# Mutating a nanobody against a DUF4232 protein

The target is a DUF4232 domain-containing protein from Actinomycetes.

Target sequence: MSSTPGAPAACQSSDLGASLNSGDGGAAGSQLPNLVLANIGTQTCTLRGYPGVSFVGNNNGTQLGASGVQVDQSSVQTVTLAPRAAAVSHLRIVQASNFPSDKCQPAAADGLRIYPPDQTAALFVQSSSFTACTNDALALISVGPMEPSS

Starting nanobody binder, numbered sequentially: QVQLVESGGGSVQAGGSLRLSCVASGDTDSILDMGWFRQAPGKEREGVAALTGEYGILYYADSVKGRFTVSLDNAKNTVYLQMNSLKPEDTALYYCAANTKTTLLDFMRGVAPYWGQGTQVTVSA

Modelled complex:
Amino acid sequence: MSSTPGAPAACQSSDLGASLNSGDGGAAGSQLPNLVLANIGTQTCTLRGYPGVSFVGNNNGTQLGASGVQVDQSSVQTVTLAPRAAAVSHLRIVQASNFPSDKCQPAAADGLRIYPPDQTAALFVQSSSFTACTNDALALISVGPMEPSS
Amino acid sequence: QVQLVESGGGSVQAGGSLRLSCVASGDTDSILDMGWFRQAPGKEREGVAALTGEYGILYYADSVKGRFTVSLDNAKNTVYLQMNSLKPEDTALYYCAANTKTTLLDFMRGVAPYWGQGTQVTVSA
Repeated sequence: MSSTPGAPAACQSSDLGASLNSGDGGAAGSQLPNLVLANIGTQTCTLRGYPGVSFVGNNNGTQLGASGVQVDQSSVQTVTLAPRAAAVSHLRIVQASNFPSDKCQPAAADGLRIYPPDQTAALFVQSSSFTACTNDALALISVGPMEPSS
Repeated sequence: QVQLVESGGGSVQAGGSLRLSCVASGDTDSILDMGWFRQAPGKEREGVAALTGEYGILYYADSVKGRFTVSLDNAKNTVYLQMNSLKPEDTALYYCAANTKTTLLDFMRGVAPYWGQGTQVTVSA
């Protein structure tokens, strides 16, 4: 049974690399980094939907606080990535200092754990730029859908 | 043509640190990725760490994750490998390589057109 030629499969975590850039800087008590997922493999693949994003810390991958919440539902699209091409998810990360310390229970993050859309194998992006709230009633991360990087 | 020159190898006790440098010259605008490989006595050369010049994607072999850091100084066309918490099994000849044509994953499997001469790292128990 043949498949349709030129109908690429979904990107697997092992075919992707992840990084952050600072985007357009901050806004109103938040940081606005872009999460970049790049095709580091040999085959064209597709991304559609939202990556999973959470803080991790304690130098052991322990999740700190709530997972990111999805936003901008009207923007969901399929992004086709040739080898070496990338897609972005626009993130908003609220400053932990916007909350009283006894509510936030802040902890420094080691970076972000990333699940590409529909994947269960995680990627890690190291960053010392973030403070998480370990109180998981507080969702600091807003996650946009995957978009073309240009 | 791209030329690669490594430096920074040496001997260190287990738990110690070393920083390797690799300076690229020649047609450096053609470089897509730079990376580090190593070959221990009696073993095949293996990929250790790499980064893309675009997007800043980093790749590490499982055996070095959390201990080694690769970085790039674009102004100097220099890639570094910071090696911390060194173990005797890290003893090897370390090579810098540059990728001008292929994917990052194929590069890490050793498909590279340009290689440095290698620099020896020896970690004693």

All structures and binding effects here are computed predictions, not experimental findings.

## Round 1

The binder's Asp33 forms a salt bridge with target Arg84, and its Leu104 rests against target Ile40. For tighter binding, is a variant with proline in place of Asp33 and glycine in place of Leu104 worth synthesizing?

Result: No, predicted binding is far worse, and no reliable complex emerges. Losing the charge pair, the hydrophobic contact or the local backbone shape could be responsible.

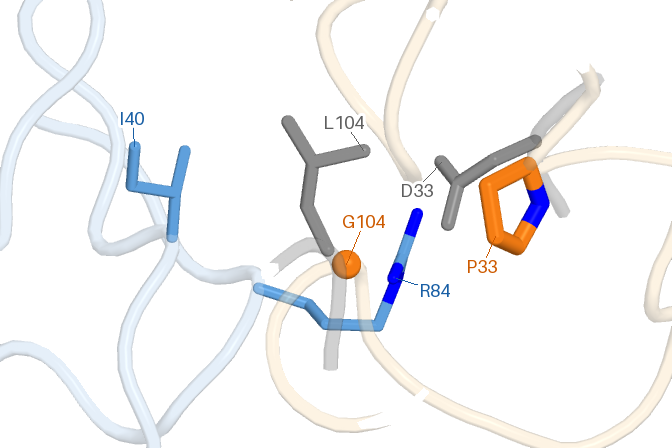
Binder Pro33 and Gly104 overlaid on the earlier pose, with old side chains gray, new ones orange, and target Ile40 and Arg84 blue. Throughout, dashed lines are the polar contacts of just the one model drawn; the description keeps to bonds found in a majority of the models.

## Round 2

Binder Leu104 and Leu105 both touch target Ile40; Leu105 also hydrogen-bonds to it, backbone to backbone, and touches target Gly41. Should you prioritize phenylalanine in place of Leu104 and tyrosine in place of Leu105?

Result: Not particularly; predicted binding is about unchanged, so the starting design stays. Phe104 still touches Ile40. Tyr105 keeps the backbone bond and lies against target Gly41 and Thr42, while binder Thr103 loses Gly41. Larger rings seem to fit without adding much.

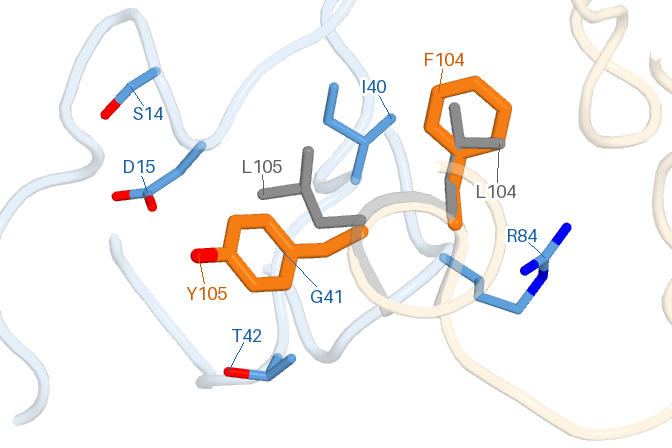
Binder mutations Phe104 and Tyr105, with target Ile40, Gly41 and Thr42.

## Round 3

Binder Tyr55 makes a backbone hydrogen bond to target Ser19 and lies against Val36 and Ala86. Binder Thr103 touches target Gly41 and Thr42. Would isoleucine in place of Tyr55 and histidine in place of Thr103 make the binder better?

Result: Probably not; modelled binding is far worse, with no dependable placement. Branched isoleucine may cover the small hydrophobic residues less well than a flat ring, or histidine may crowd the target loop.

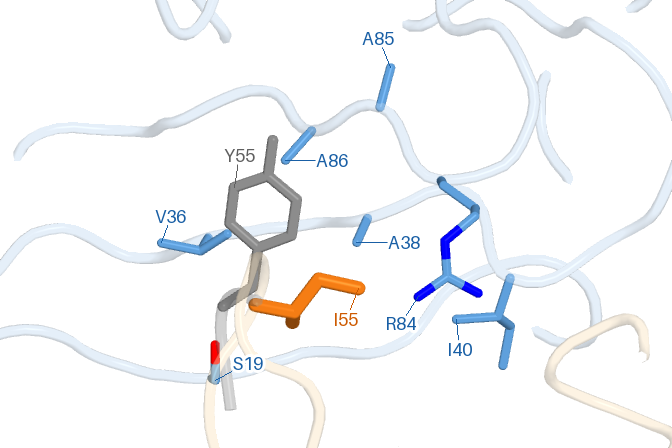
Binder mutation Ile55, with target Ser19, Val36 and Ala86.

## Round 4

Binder Gly56 grazes target Ser19, while binder Leu105 meets target Ile40 and Gly41. Will a variant with phenylalanine in place of Gly56 and histidine in place of Leu105 bind worse?

Result: Yes, far worse in the prediction, leaving its contacts uncertain. Position 105 has already accepted a ring, so bulk at 56 is the likelier problem.

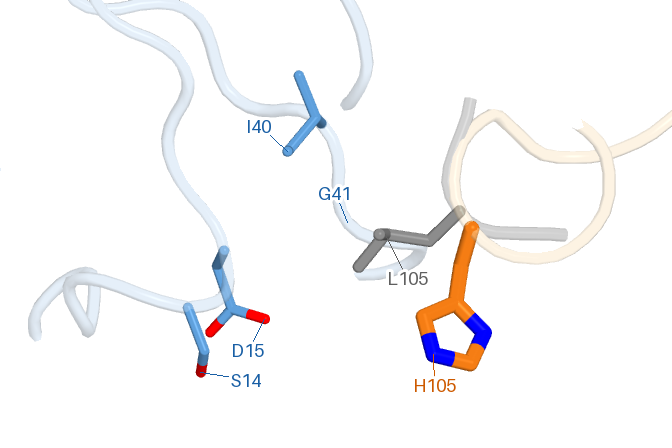
Binder mutation His105, with target Ser14, Asp15, Ile40 and Gly41.

## Round 5

The binder's Leu32 leans on target Arg84, which binder Asn99 only brushes. Do glutamine in place of Leu32 and tyrosine in place of Asn99 impair binding?

Result: Yes, predicted binding is severely impaired, without a convincing complex. Polar glutamine may suit the arginine's hydrocarbon stem poorly, or tyrosine may crowd it.

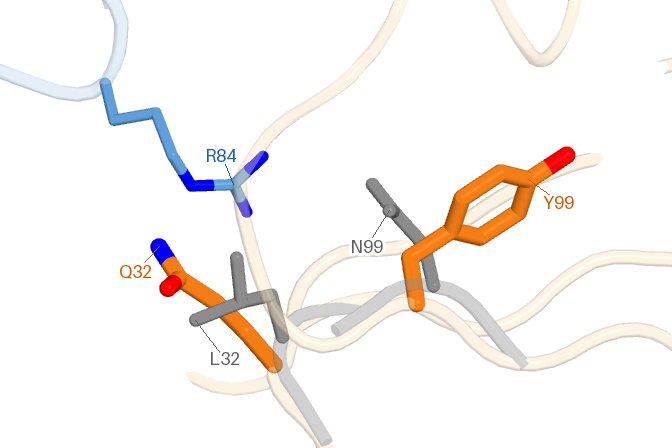
Binder Gln32 and Tyr99 overlaid on the earlier pose, with target Arg84.

## Round 6

Binder Tyr55 contacts target Ser19, Val36 and Ala86; binder Leu105 contacts target Ile40 and Gly41. Is a variant with leucine in place of Tyr55 and tryptophan in place of Leu105 worth synthesizing?

Result: No, it is expected to bind far worse and cannot be placed reliably. Hydrophobicity alone may not replace Tyr55, although tryptophan could also be too large.

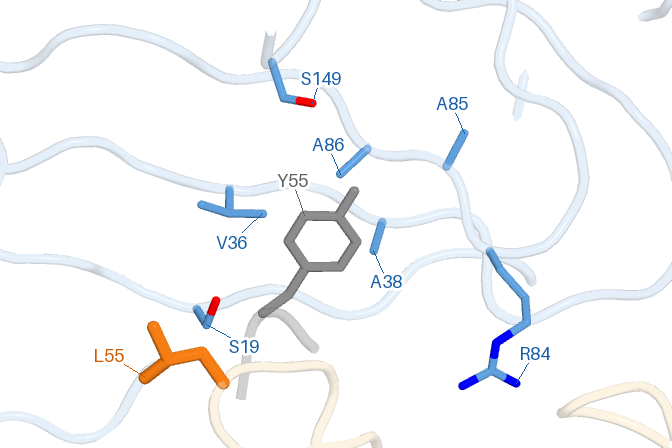
Binder Leu55 overlaid on the earlier pose, with target Ser19, Val36 and Ala86.

## Round 7

Binder Gly53 has no consistent target contact, while binder Leu105 sits against target Ile40 and Gly41. Should you prioritize arginine in place of both Gly53 and Leu105?

Result: Yes; predicted binding rises, and this becomes the running best. Arg105 keeps the backbone bond to target Ile40, touches Gly41 and Thr42, and adds a salt bridge with Asp15 and a hydrogen bond to Ser14's backbone. Arg53 finds no steady partner. The gain probably comes from a long, positive side chain reaching the target's helical aspartate, though neither mutation is tested alone.

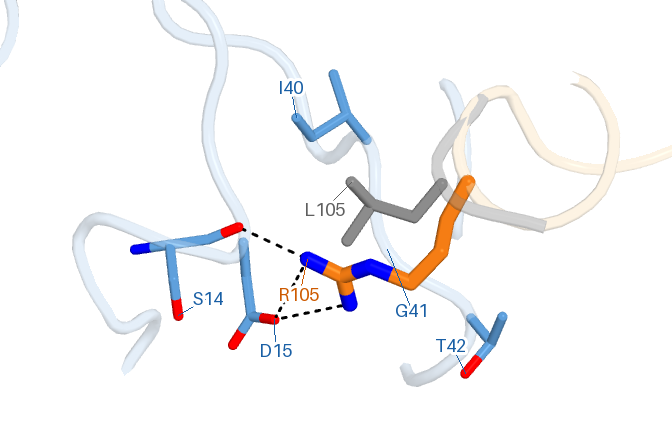
Binder mutation Arg105, with target Ser14, Asp15, Ile40, Gly41 and Thr42.

## Round 8

Binder Leu32 and Asp33 hold target Arg84 through packing and charge, respectively. Would phenylalanine in place of Leu32 and asparagine in place of Asp33 improve the running best?

Result: Probably not; computed binding is far worse, with no trustworthy arrangement. Asparagine resembles aspartate but lacks its charge, suggesting the salt bridge matters; phenylalanine's bulk may also interfere.

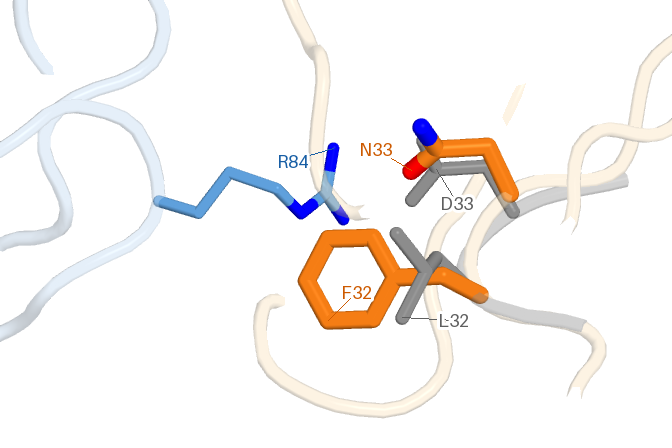
Binder Phe32 and Asn33 overlaid on the earlier pose, with target Arg84.

## Round 9

Binder Glu54 has no stable target contact, and binder Leu104 touches target Ile40. Will a variant with aspartate in place of Glu54 and alanine in place of Leu104 bind worse?

Result: No, it is predicted to bind better, and both mutations carry forward. Asp54 adds a second salt bridge to target Arg84, and Ala104 still touches Ile40. Binder Arg105 shifts its packing from target Gly41 to Ile40, and binder Thr102 loses its backbone hydrogen bond to Arg84. The shorter acid plausibly positions its charge better, though alanine may contribute.

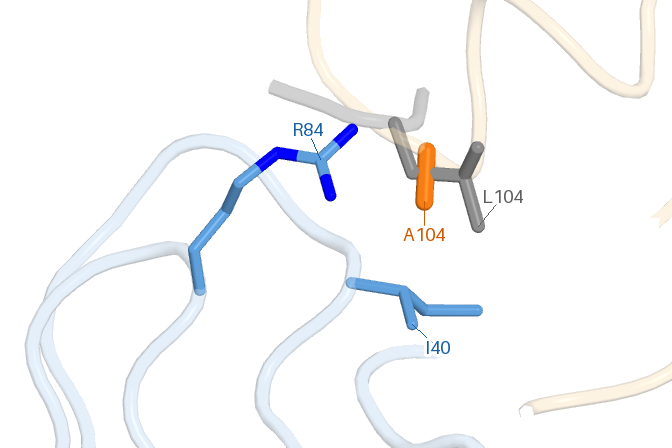
Binder mutation Ala104, with target Ile40 and Arg84.

## Round 10

Binder Asp33 pairs with target Arg84, and binder Ile57 nestles against target Gly17, Ala18 and Ala38. Do asparagine in place of Asp33 and leucine in place of Ile57 impair binding?

Result: Yes, modelled binding drops sharply, and the contacts become uncertain. Lost charge is again a suspect, as is leucine's different branching against these small strand residues.

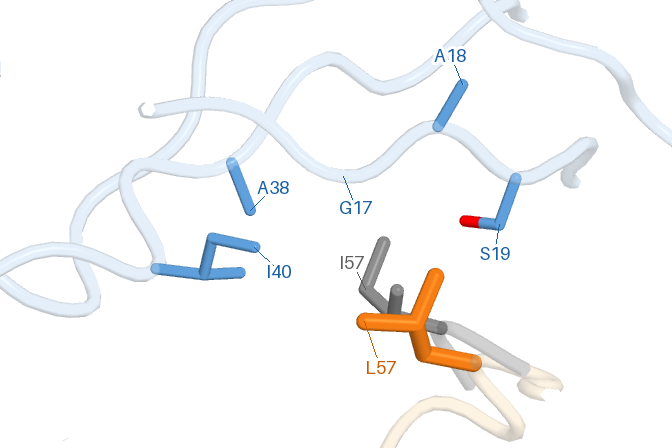
Binder Leu57 overlaid on the earlier pose, with target Gly17, Ala18 and Ala38.

## Round 11

Binder Tyr55 now touches target Ala38 besides Ser19, Val36 and Ala86; binder Thr103 meets target Gly41 and Thr42. Is a variant with tryptophan in place of Tyr55 and lysine in place of Thr103 worth making?

Result: No, expected binding is far worse, with no reliable complex. Even another aromatic may misfit at 55, though replacing compact threonine could equally explain it.

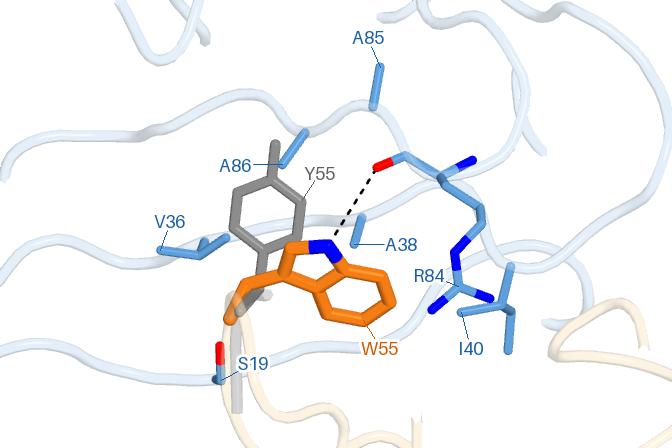
Binder mutation Trp55, with target Ser19, Val36, Ala38 and Ala86.

## Round 12

Binder Asp54 pairs with target Arg84, while binder Ile57 covers target Gly17, Ala18 and Ala38. Should you prioritize alanine in place of Asp54 and valine in place of Ile57?

Result: No; predicted binding falls steeply, and placement is uncertain. Alanine removes a charge and valine shortens a packing side chain; either loss could matter.

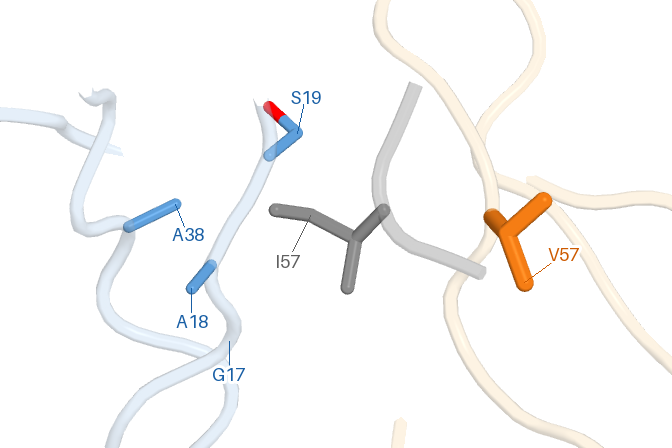
Binder Val57 overlaid on the earlier pose, with target Gly17, Ala18 and Ala38.

## Round 13

Binder Asp54 bridges to target Arg84, and binder Gly56 skims target Ser19. Would glutamate in place of Asp54 and arginine in place of Gly56 make the binder better?

Result: Probably not; it looks far worse in the model, with no credible fit. Earlier designs tolerate Glu54, so suspicion falls on position 56, which may need glycine's smallness or backbone freedom.

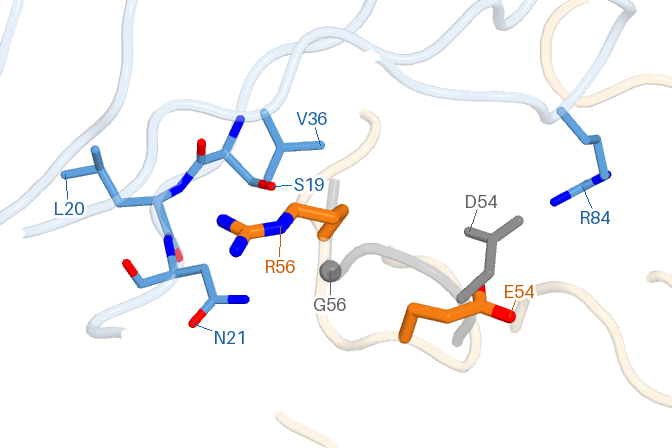
Binder Glu54 and Arg56 overlaid on the earlier pose, with target Ser19, Asn21 and Arg84.

## Round 14

Binder Thr28 makes no lasting target contact, and binder Ala104 touches target Ile40. Will a variant with isoleucine in place of Thr28 and leucine in place of Ala104 bind worse?

Result: No, predicted binding improves, giving a new running best. Leu104 touches Ile40, and binder Thr102 regains its backbone bond to target Arg84. Binder Arg105 shifts its packing from Ile40 back to target Gly41, and binder Tyr55 loses target Ala38. Leucine may seat the loop better. Ile28 has no steady partner, so contacts cannot explain any contribution it makes.

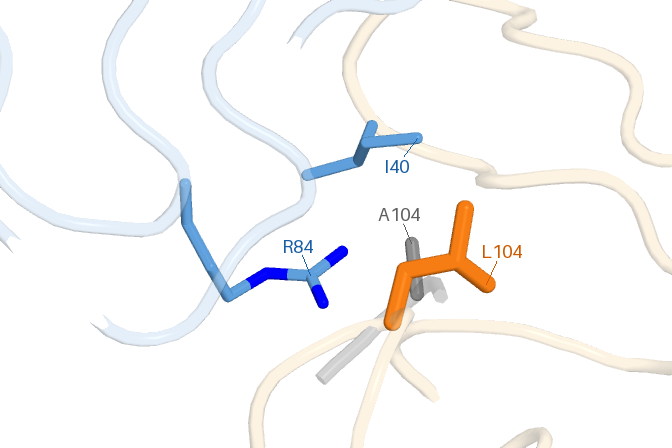
Binder mutation Leu104, with target Ile40 and Arg84.

## Round 15

Binder Ile57 rests on target Gly17, Ala18 and Ala38, and binder Asn99 lightly touches target Arg84. Do leucine in place of Ile57 and arginine in place of Asn99 impair binding?

Result: Yes, computed binding is far weaker, with no dependable complex. Leucine may fit poorly, or the new arginine may repel Arg84.

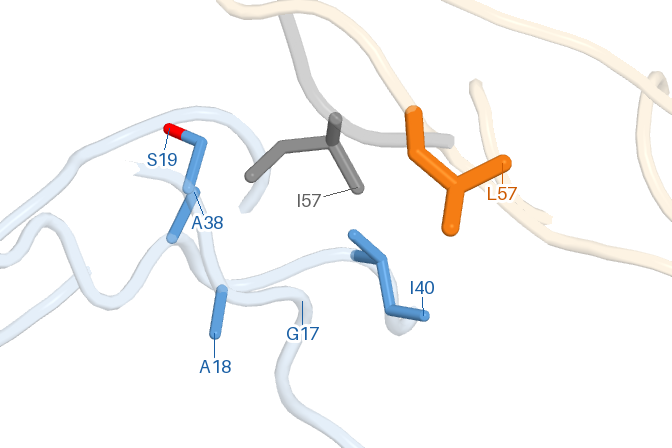
Binder Leu57 overlaid on the earlier pose, with target Gly17, Ala18 and Ala38.

## What this target wants

The overall best comes from round 14 and is predicted to bind far better than the start, with a confidently modelled interface. It carries Ile28, Arg53, Asp54 and Arg105, with Leu104 restored.

Final sequence: QVQLVESGGGSVQAGGSLRLSCVASGDIDSILDMGWFRQAPGKEREGVAALTRDYGILYYADSVKGRFTVSLDNAKNTVYLQMNSLKPEDTALYYCAANTKTTLRDFMRGVAPYWGQGTQVTVSA

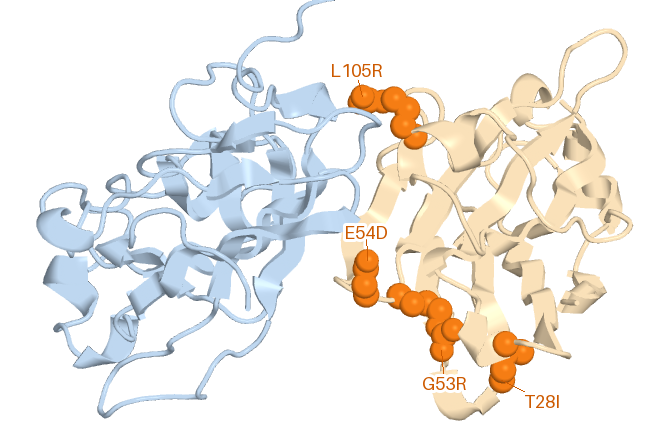
The final complex, with the target pale blue, the binder pale orange and side chains changed from the start as orange spheres.

The predictions favor binder aspartates at 33 and 54 around target Arg84, supported by binder Leu32 and Thr102. They favor arginine at 105, reaching target Asp15 and Ser14 while keeping the backbone bond to Ile40. For packing, they favor binder Tyr55 and Ile57 over the target's small strand residues, and compact Thr103 and hydrophobic Leu104 against the target's Ile40–Thr42 loop.

They argue against removing the charge at binder position 33, enlarging Gly56 or Asn99, and replacing Leu32, Tyr55, Ile57 or Thr103. Because the mutations come in pairs, each single-position preference remains an inference.